# Nanobody variants against a bacterial winged helix-turn-helix protein

The starting design is a 123-residue nanobody that meets its target, a bacterial winged helix-turn-helix domain-containing protein, with both its CDR loops and its framework. Nothing here has been measured: the structures are computed, and every binding outcome is inferred from them.

Target sequence: MKKTDFIVQDLLSKIYQGAYNLNKLPNQRKLASSYKVSRFTIQKAIADLVDMGIISTIQGSGIFINKKALKIH

Starting nanobody: QVQLVETGGGLVQAGGSLRLSCAASGSTSGINFMGWFRQAPGKEREFVATIRVSDGRTYYADSVKGRFTISRDNGKNMVYLQMHSLKPEDTAIYYCAAFIGESYRGYRGGPYWGQGTQVTVSS

The predicted pose of the binder on its target:
Amino acid sequence: MKKTDFIVQDLLSKIYQGAYNLNKLPNQRKLASSYKVSRFTIQKAIADLVDMGIISTIQGSGIFINKKALKIH
Amino acid sequence: QVQLVETGGGLVQAGGSLRLSCAASGSTSGINFMGWFRQAPGKEREFVATIRVSDGRTYYADSVKGRFTISRDNGKNMVYLQMHSLKPEDTAIYYCAAFIGESYRGYRGGPYWGQGTQVTVSS
């Protein structure tokens, strides 16, 4: 299993479990440190989540969970 | 607008199998991923499995790996969840989701959800 696949799966689980306050993820550097992977591997995982519409990246501000993605109804 | 309809839920004994189906209709051209989530009473909604439309790449929650398989019909907006070795802990309402990614111009993202189908696993 690719490291990117694990990170996408783990982040999806955590996002929907409500693990991130203010709907904001740690920055890519912190994520790379936490998962013990390269920044490149994190960038690929983030790109998949962006493609899903679950998160957005805002230059200079960070990685945010789209509120629409969290609505159950 | 995308509409999702789940079918295939029901009551099954532990160790049993079920196959869930989801049909997407409406403005489906922007769907990037389809998937399954579930919610048990008193718990938050949990990611189960997703599949990328373009290449069939799959993602699974750890709790279902090796037991559940997500698949998709090419050319149809149908997604399936084959569930084996079911456990009482799998009891939940299972929701189909369709994701429209940032790469599809004019959409902001966020999944569309079905109404859900109940899966009950008795011991």

Numbering runs sequentially along each chain and follows no antibody scheme. The nanobody's CDR2 lies against the target's first helix, around Asp5, Val8 and Gln9, and its Arg52 and Arg57 form salt bridges to target Asp48. CDR1 and CDR3 converge on target Asp51 and Met52. In the framework, Phe47 rests against target Gln9 and Leu12, Phe37 against Tyr16, and Arg45 and Trp113 against Ile72.

Every replacement is in the nanobody, and the residues it is said to touch belong to the target. Each mutant is built on and compared with the baseline, the best design so far.

1. The mutant p.Tyr59His + p.Gly109Leu alters CDR2 and CDR3. Tyr59 lies against target Asp5, Val8, Gln9 and Met52 and hydrogen-bonds to Asp48, while Gly109 only grazes Lys68. Computed binding goes down sharply. The complex cannot be modelled reliably, so either the smaller ring or the added bulk in CDR3 could be responsible.

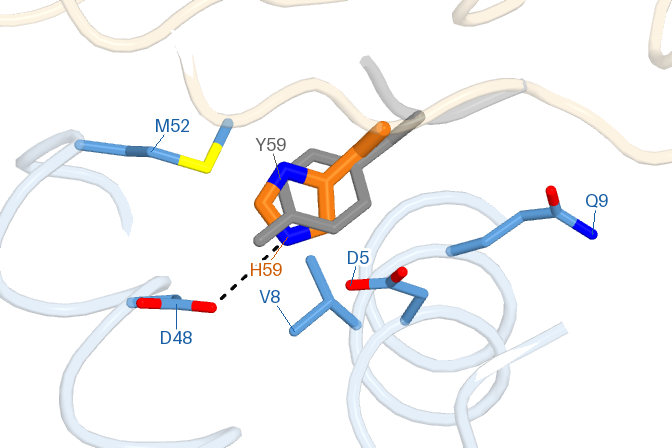
The p.Tyr59His site with target Asp5, Val8, Gln9, Asp48 and Met52, showing the old side chain in gray, the new one in orange and target residues in blue. The close-ups each come from a single predicted structure, whose polar contacts are dashed; the description keeps to bonds found in a majority of the models.

2. In p.Arg52Lys + p.Tyr59Arg + p.Arg108Phe, Arg52 starts out paired with target Asp48, Tyr59 spans the first helix and Met52, and Arg108 brushes Asn66. The combination is expected to reduce affinity, and its placement is uncertain. Lysine keeps the charge at 52, but a flexible arginine may be a poor substitute for the flat ring at 59.

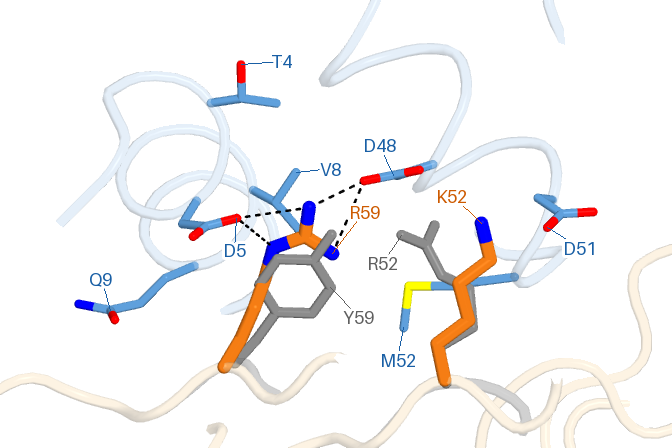
The replacements p.Tyr59Arg + p.Arg52Lys with target Asp5, Val8, Gln9, Asp48 and Met52.

3. The pair p.Arg52Asn + p.Gly110Ser changes the same salt-bridging arginine and a glycine that skims target Lys68 and Ala69. Computed binding stays about level, and the baseline is kept. Asn52 has no lasting contact and Ser110 just reaches Lys68. Elsewhere, nanobody Phe47 gains target Tyr16, Arg108 and Pro111 engage Lys68, and Arg57 no longer sits near the like-charged Lys2. The salt bridge from 52 seems dispensable here, perhaps because these gains offset it.

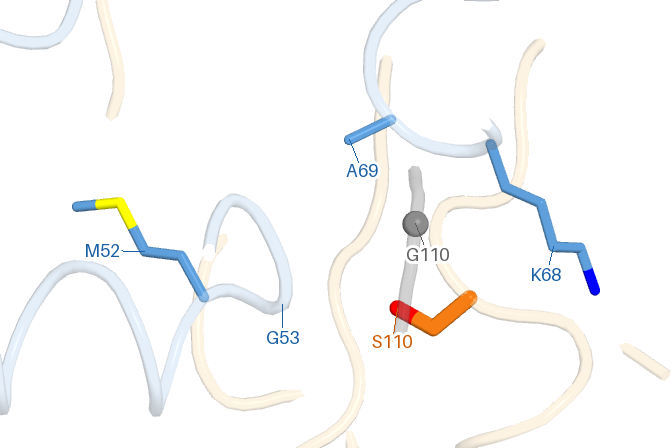
The p.Gly110Ser site with target Met52, Gly53, Lys68 and Ala69.

4. Both replacements in p.Phe99Gly + p.Pro111Arg fall in CDR3, where Phe99 covers target Met52 and Ile54 and Pro111 rests on Ala69. They are predicted to diminish binding. No dependable pose emerges, though glycine plausibly leaves a hydrophobic patch uncovered, and arginine brings positive charge near target Lys68.

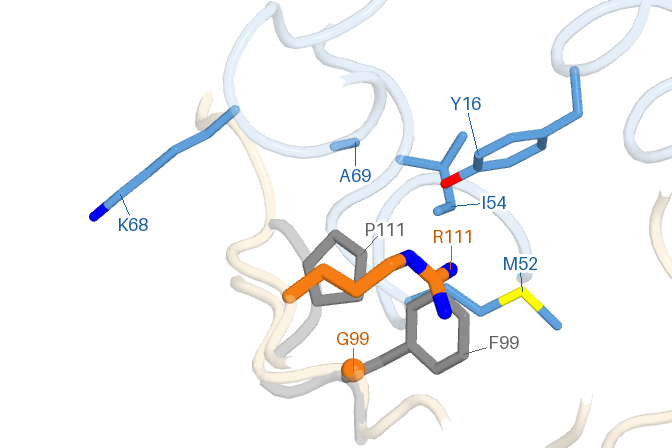
The replacements p.Pro111Arg + p.Phe99Gly, overlaid on the baseline pose, with target Met52, Ile54, Lys68 and Ala69.

5. Next comes p.Gly30Arg + p.Asn32Pro + p.Ile100Ala. Gly30 has no stable contact, Asn32 hydrogen-bonds to the backbone of target Asp51, and Ile100 lightly touches Asp51, Met52 and Gly53. Computed binding goes up, and all three replacements enter the baseline. Arg30 and Pro32 make no lasting contact, and Ala100 stays peripheral. Nanobody Tyr104 now leans on target Asp51 and Phe47 on Tyr16, while Phe99 loses Ile54. The benefit may be indirect, through loop shape, and cannot be assigned to one replacement.

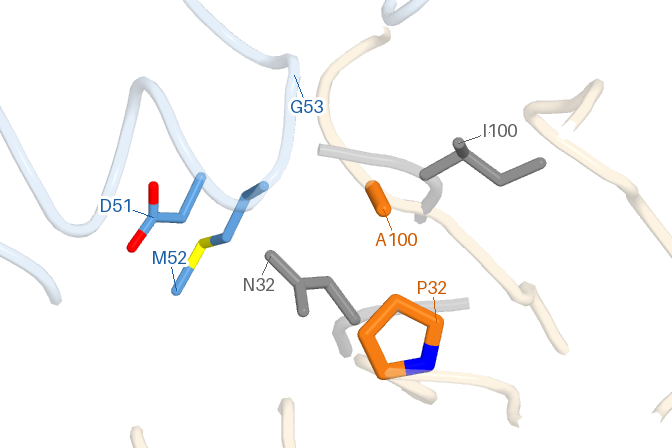
The replacements p.Ile100Ala + p.Asn32Pro with target Asp51, Met52 and Gly53.

6. With p.Ala100Leu + p.Gly101Asp, the changes are to an alanine at the edge of target Asp51, Met52 and Gly53 and to a glycine whose backbone hydrogen-bonds to that of Asp51. A large drop in affinity is expected. Neither new residue holds a contact. Nanobody Tyr104 loses target Asp51 and Arg57 its bridge to Asp48, although Phe99 gains Ile54 and Trp113 gains Tyr16. Crowding, or repulsion between Asp101 and target Asp51, may displace the loop.

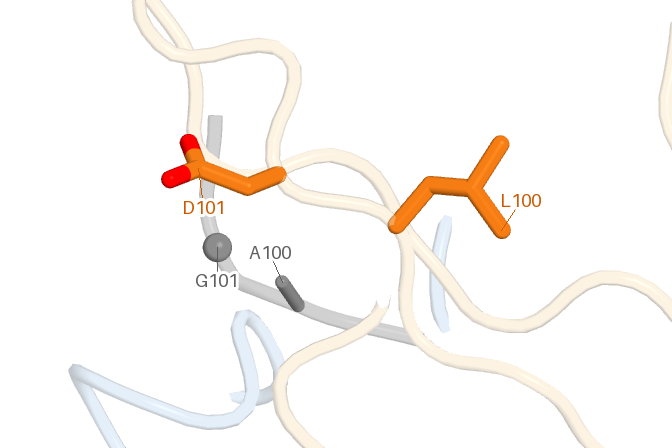
The replacements p.Gly101Asp + p.Ala100Leu, with the baseline overlaid on the new pose and no target residue near enough to draw.

7. The mutant p.Phe33Ile + p.Arg52Val + p.Tyr104Asp involves all three CDRs. Phe33 sits against target Asp51 and Met52, Arg52 pairs with Asp48, and Tyr104 leans on Asp51. Computed binding falls steeply, with no trustworthy pose. Since mutant 3 tolerates losing Arg52, the missing rings and the new acid near target Asp51 are likelier causes.

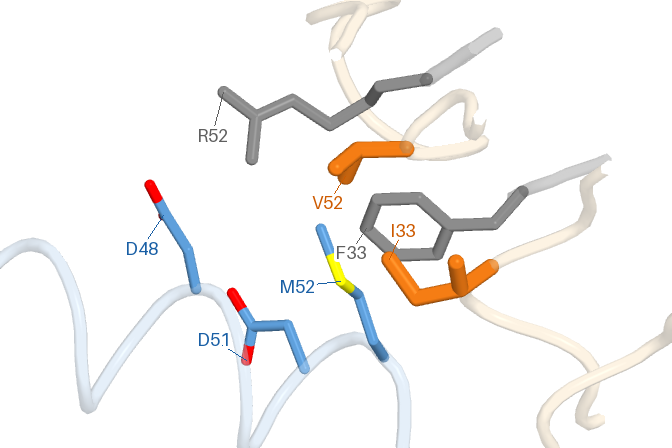
The replacements p.Phe33Ile + p.Arg52Val with target Asp48, Asp51 and Met52.

8. Three aromatic residues change in p.Phe33Lys + p.Tyr59Ile + p.Tyr104His: Phe33 on target Asp51 and Met52, Tyr59 across the first helix, Asp48 and Met52, and Tyr104 on Asp51. This is predicted to diminish binding greatly. The model settles on no clear arrangement, possibly because too much flat contact surface goes at once.

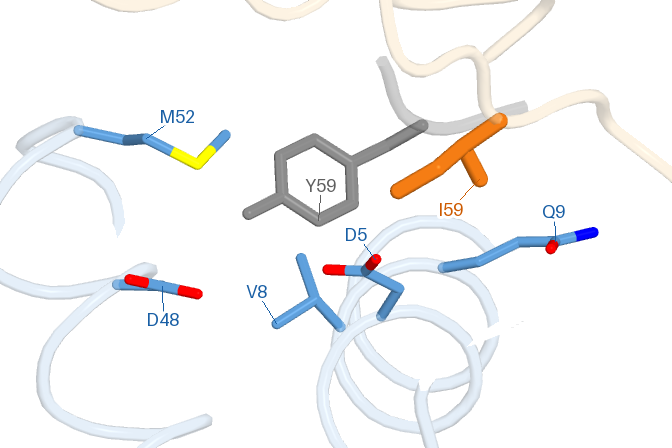
The p.Tyr59Ile site with target Asp5, Val8, Gln9, Asp48 and Met52.

9. In p.Tyr59His + p.Gly101Pro, the tyrosine bridging the target's first helix, Asp48 and Met52 changes along with the glycine bonded to the Asp51 backbone. Computed binding goes far down. His59 hydrogen-bonds to Asp5 and lies against Asp5, Val8 and Gln9, but Pro101 merely rests on Asp51. Nanobody Phe47, Tyr104 and Trp113 lose contacts, while Phe33, Arg57 and Phe99 gain some. Proline has no backbone NH and restricts loop geometry, which could explain the missing bond to Asp51.

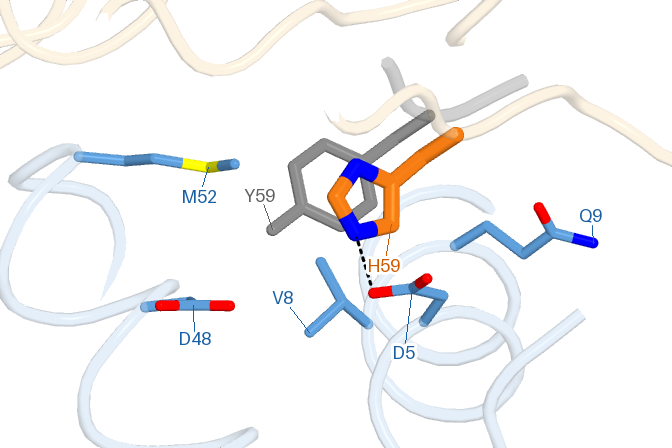
The p.Tyr59His site with target Asp5, Val8, Gln9, Asp48 and Met52.

10. The pair p.Phe33Leu + p.Phe99Leu swaps two rings that share target Met52, with Phe33 also touching Asp51. Affinity is expected to be greatly reduced, and no pose is convincing. Leucine remains hydrophobic, so shape or size probably matters at one or both positions.

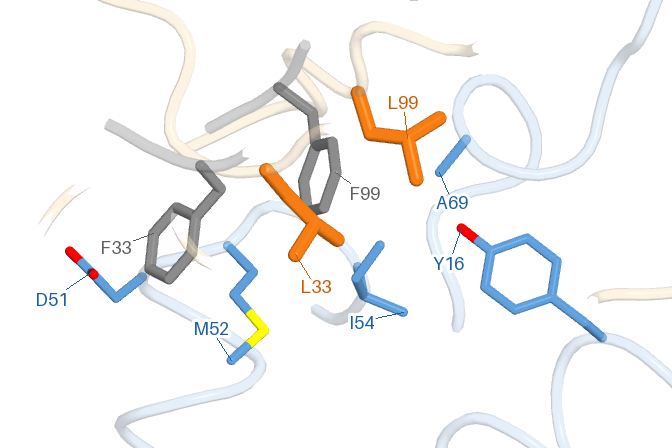
The replacements p.Phe33Leu + p.Phe99Leu with target Tyr16, Asp51, Met52, Ile54 and Ala69.

11. The mutant p.Tyr59His + p.Phe99Leu combines replacements already seen separately. Tyr59 contacts target Asp5, Val8, Gln9, Asp48 and Met52, and Phe99 contacts Met52. The pair is predicted to boost binding substantially and joins the baseline. His59 gives up Asp48 and Met52 but hydrogen-bonds to Asp5 while staying on the first helix, and Leu99 keeps Met52. Nanobody Pro32 gains target Asp51, Phe33 gains Asp48 and Phe47 gains Gln9, whereas Arg57 loses its bridge to Asp48 and Trp113 its side-on contact with Lys71. Smaller side chains may let the surfaces settle together. In hindsight, suspicion in mutants 1, 9 and 10 shifts toward Leu109, Pro101 and Leu33.

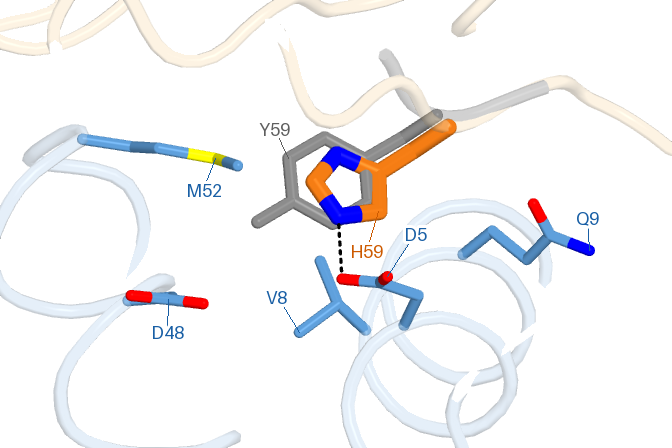
The p.Tyr59His site with target Asp5, Val8, Gln9, Asp48 and Met52.

12. In p.Thr50His + p.Leu99Pro, both original residues touch target Met52. Computed binding drops heavily, leaving the pose unresolved. Histidine may crowd the methionine, and proline may distort the base of CDR3.

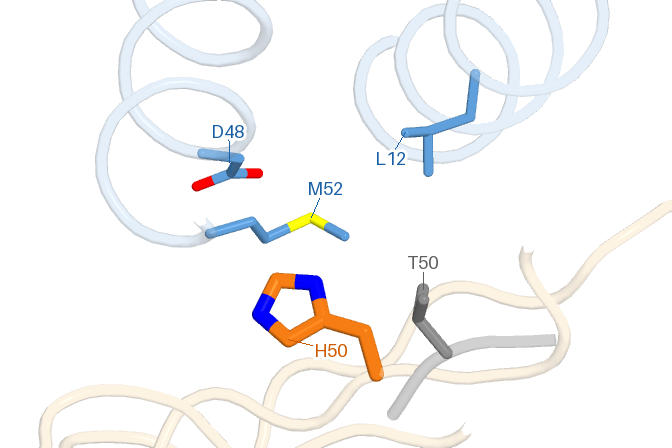
The p.Thr50His site with target Leu12, Asp48 and Met52.

13. The set p.Gly101Ser + p.Gly109Leu + p.Pro111Leu lies within CDR3. Gly101 bonds to the backbone of target Asp51, Gly109 grazes Lys68, and Pro111 rests on Ala69. It is expected to reduce affinity severely, and no reliable complex results. Glycine and proline have distinctive backbone preferences, so the loop may lose its shape.

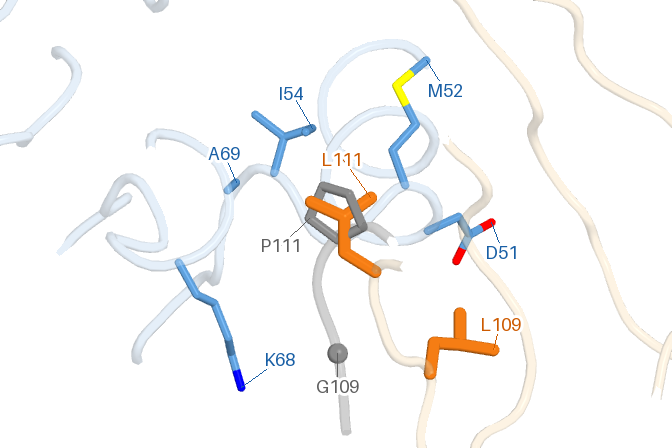
The replacements p.Pro111Leu + p.Gly109Leu, overlaid on the baseline pose, with target Ile54, Lys68 and Ala69.

14. For p.Phe33Met + p.Gly109Ser, the starting points are a ring spanning target Asp48, Asp51 and Met52 and a glycine just within reach of Lys68. Computed binding goes down by a wide margin. Met33 retains only Met52, while Ser109 still brushes Lys68. The narrower coverage at 33 is the visible explanation, although serine could also disturb CDR3.

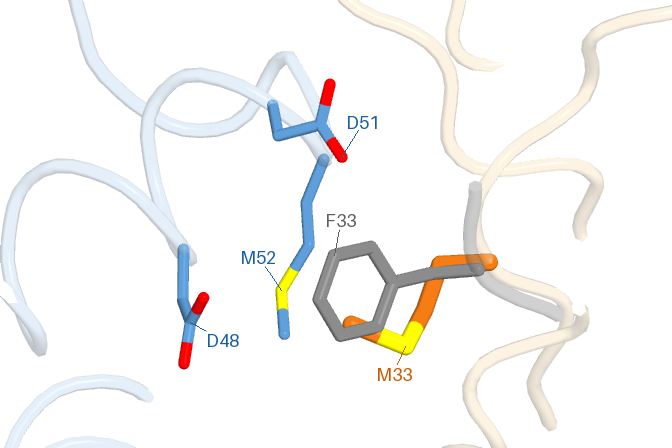
The p.Phe33Met site with target Asp48, Asp51 and Met52.

15. The mutant p.Phe33Leu + p.Arg52Lys + p.Tyr104Arg alters Phe33 on target Asp48, Asp51 and Met52, Arg52 paired with Asp48, and Tyr104 on Asp51. Binding is predicted to diminish sharply, and the placement is doubtful. Positive charge facing these aspartates apparently does not make up for the lost rings.

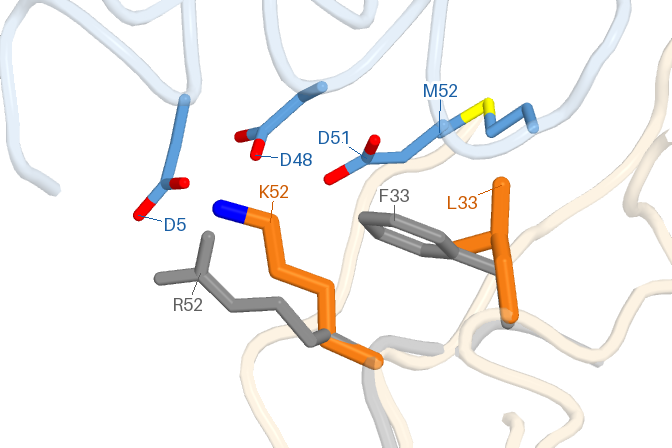
The replacements p.Phe33Leu + p.Arg52Lys, overlaid on the baseline pose, with target Asp5, Asp48, Asp51 and Met52.

16. In p.His59Ile + p.Pro111Leu, His59 begins hydrogen-bonded to target Asp5 and against Val8 and Gln9, with Pro111 on Ala69. Expected affinity is much lower, and no pose stands out. Isoleucine cannot form the side-chain hydrogen bond, while leucine removes a constraint on CDR3; either could contribute.

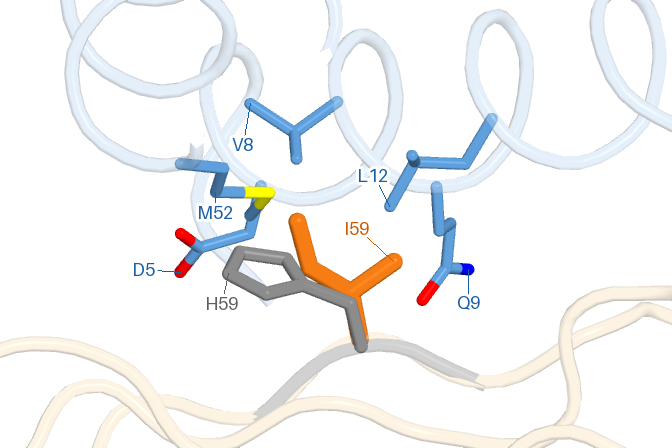
The p.His59Ile site, overlaid on the baseline pose, with target Asp5, Val8, Gln9, Leu12 and Met52.

17. The pair p.His59Arg + p.Gly101Tyr changes the histidine on target Asp5, Val8 and Gln9 and the glycine bonded to Asp51. Computed binding plunges, without a credible pose. Arginine could in principle pair with Asp5, but both new side chains may be too large for their sites.

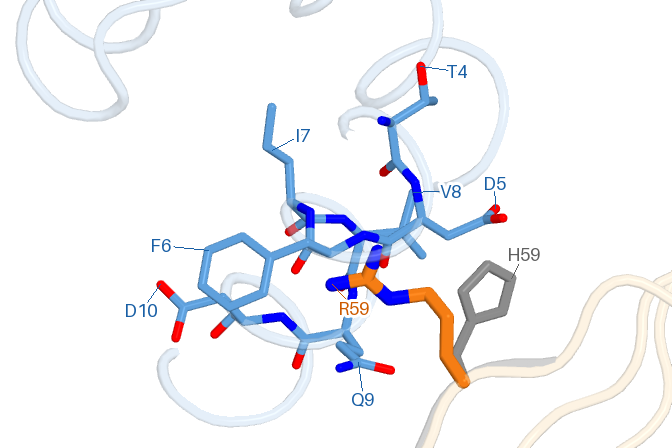
The p.His59Arg site, overlaid on the baseline pose, with target Thr4, Asp5, Val8 and Gln9.

18. With p.Phe33Pro + p.Thr58Lys + p.Tyr104Gln, Phe33 initially covers target Asp48, Asp51 and Met52, Thr58 has no lasting contact, and Tyr104 leans on Asp51. The trio is predicted to diminish binding strongly. The complex is too uncertain to read, but losing both rings around Asp51 is a plausible cause.

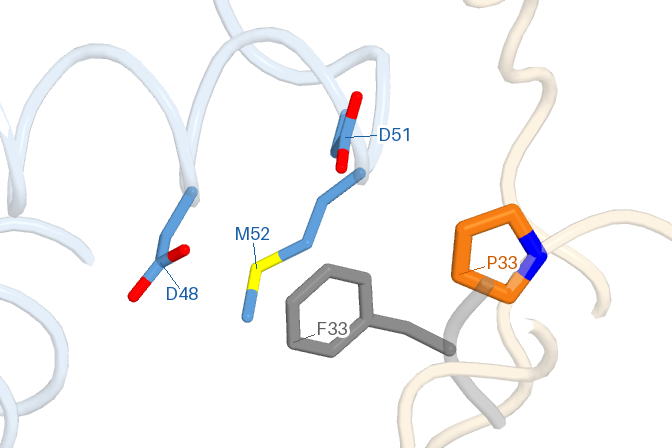
The p.Phe33Pro site with target Asp48, Asp51 and Met52.

19. In p.Pro32Leu + p.His59Asp + p.Gly109Asp, Pro32 starts against target Asp51, His59 against Asp5, Val8 and Gln9, and Gly109 at the edge of Lys68. Computed binding goes down steeply, with no well-defined pose. Asp59 would face target Asp5, so repulsion is a reasonable suspect, though the loop replacements may add to it.

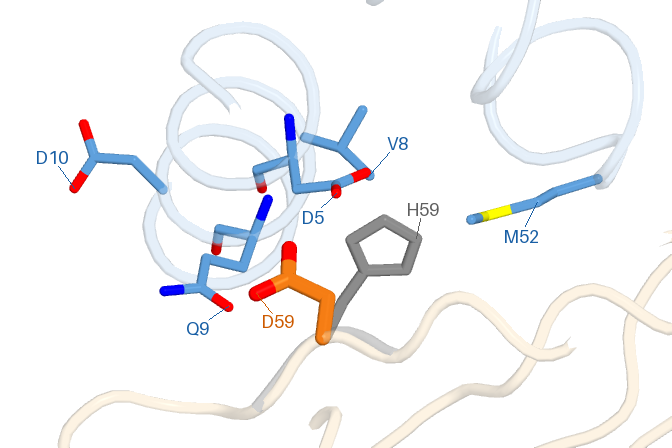
The p.His59Asp site, overlaid on the baseline pose, with target Asp5, Val8, Gln9, Asp10 and Met52.

The best design overall is mutant 11, carrying p.Gly30Arg + p.Asn32Pro + p.Tyr59His + p.Phe99Leu + p.Ile100Ala. Its interface is modelled with confidence, and its predicted binding is far stronger than the starting design's.

Final nanobody: QVQLVETGGGLVQAGGSLRLSCAASGSTSRIPFMGWFRQAPGKEREFVATIRVSDGRTHYADSVKGRFTISRDNGKNMVYLQMHSLKPEDTAIYYCAALAGESYRGYRGGPYWGQGTQVTVSS

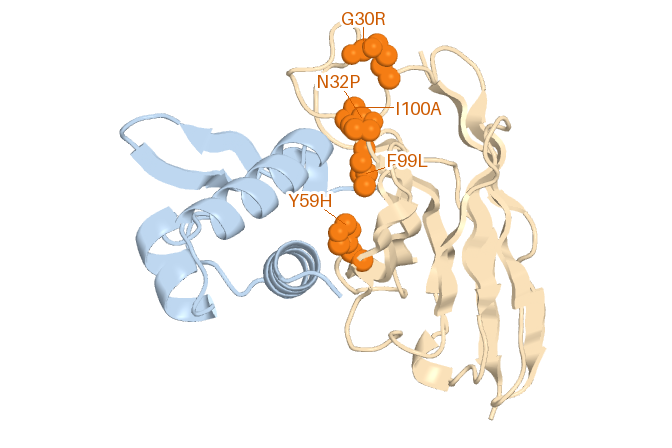
The whole final complex, with the target in pale blue, the nanobody in pale orange and side chains that differ from the start as orange spheres.

The predictions favor close, mostly nonpolar coverage of target Asp48, Asp51 and Met52. The nanobody supplies it with aromatic rings at 33 and 104, proline at 32, and the modest side chains of Thr50 and Leu99. Small residues at 100 and 101 accompany backbone hydrogen bonds to target Met52 and Asp51. On the target's first helix, the favored residue at 59 is a compact ring that can hydrogen-bond to Asp5: histidine, in company with Leu99.

Nanobody Arg57 pairs with target Asp5 and Arg52 with Asp48, though the latter bridge appears negotiable. Pro111 rests on target Ala69. The framework completes the interface, with Phe37 and Phe47 on target Tyr16, Tyr60 bonded to Gln9, and Arg45, Tyr95 and Trp113 around Ile72; these framework positions are never varied here.

Because replacements always come in groups, the cautions are inferences. The predictions argue against giving up the rings at 33 and 104, putting any side chain at 101, adding bulk at 50, 109 or 111, using glycine or proline at 99, or placing an aliphatic, long basic or acidic residue at 59. Above all, they favor preserving the fit around target Asp51 and Met52 and keeping new negative charge away from the target's aspartates.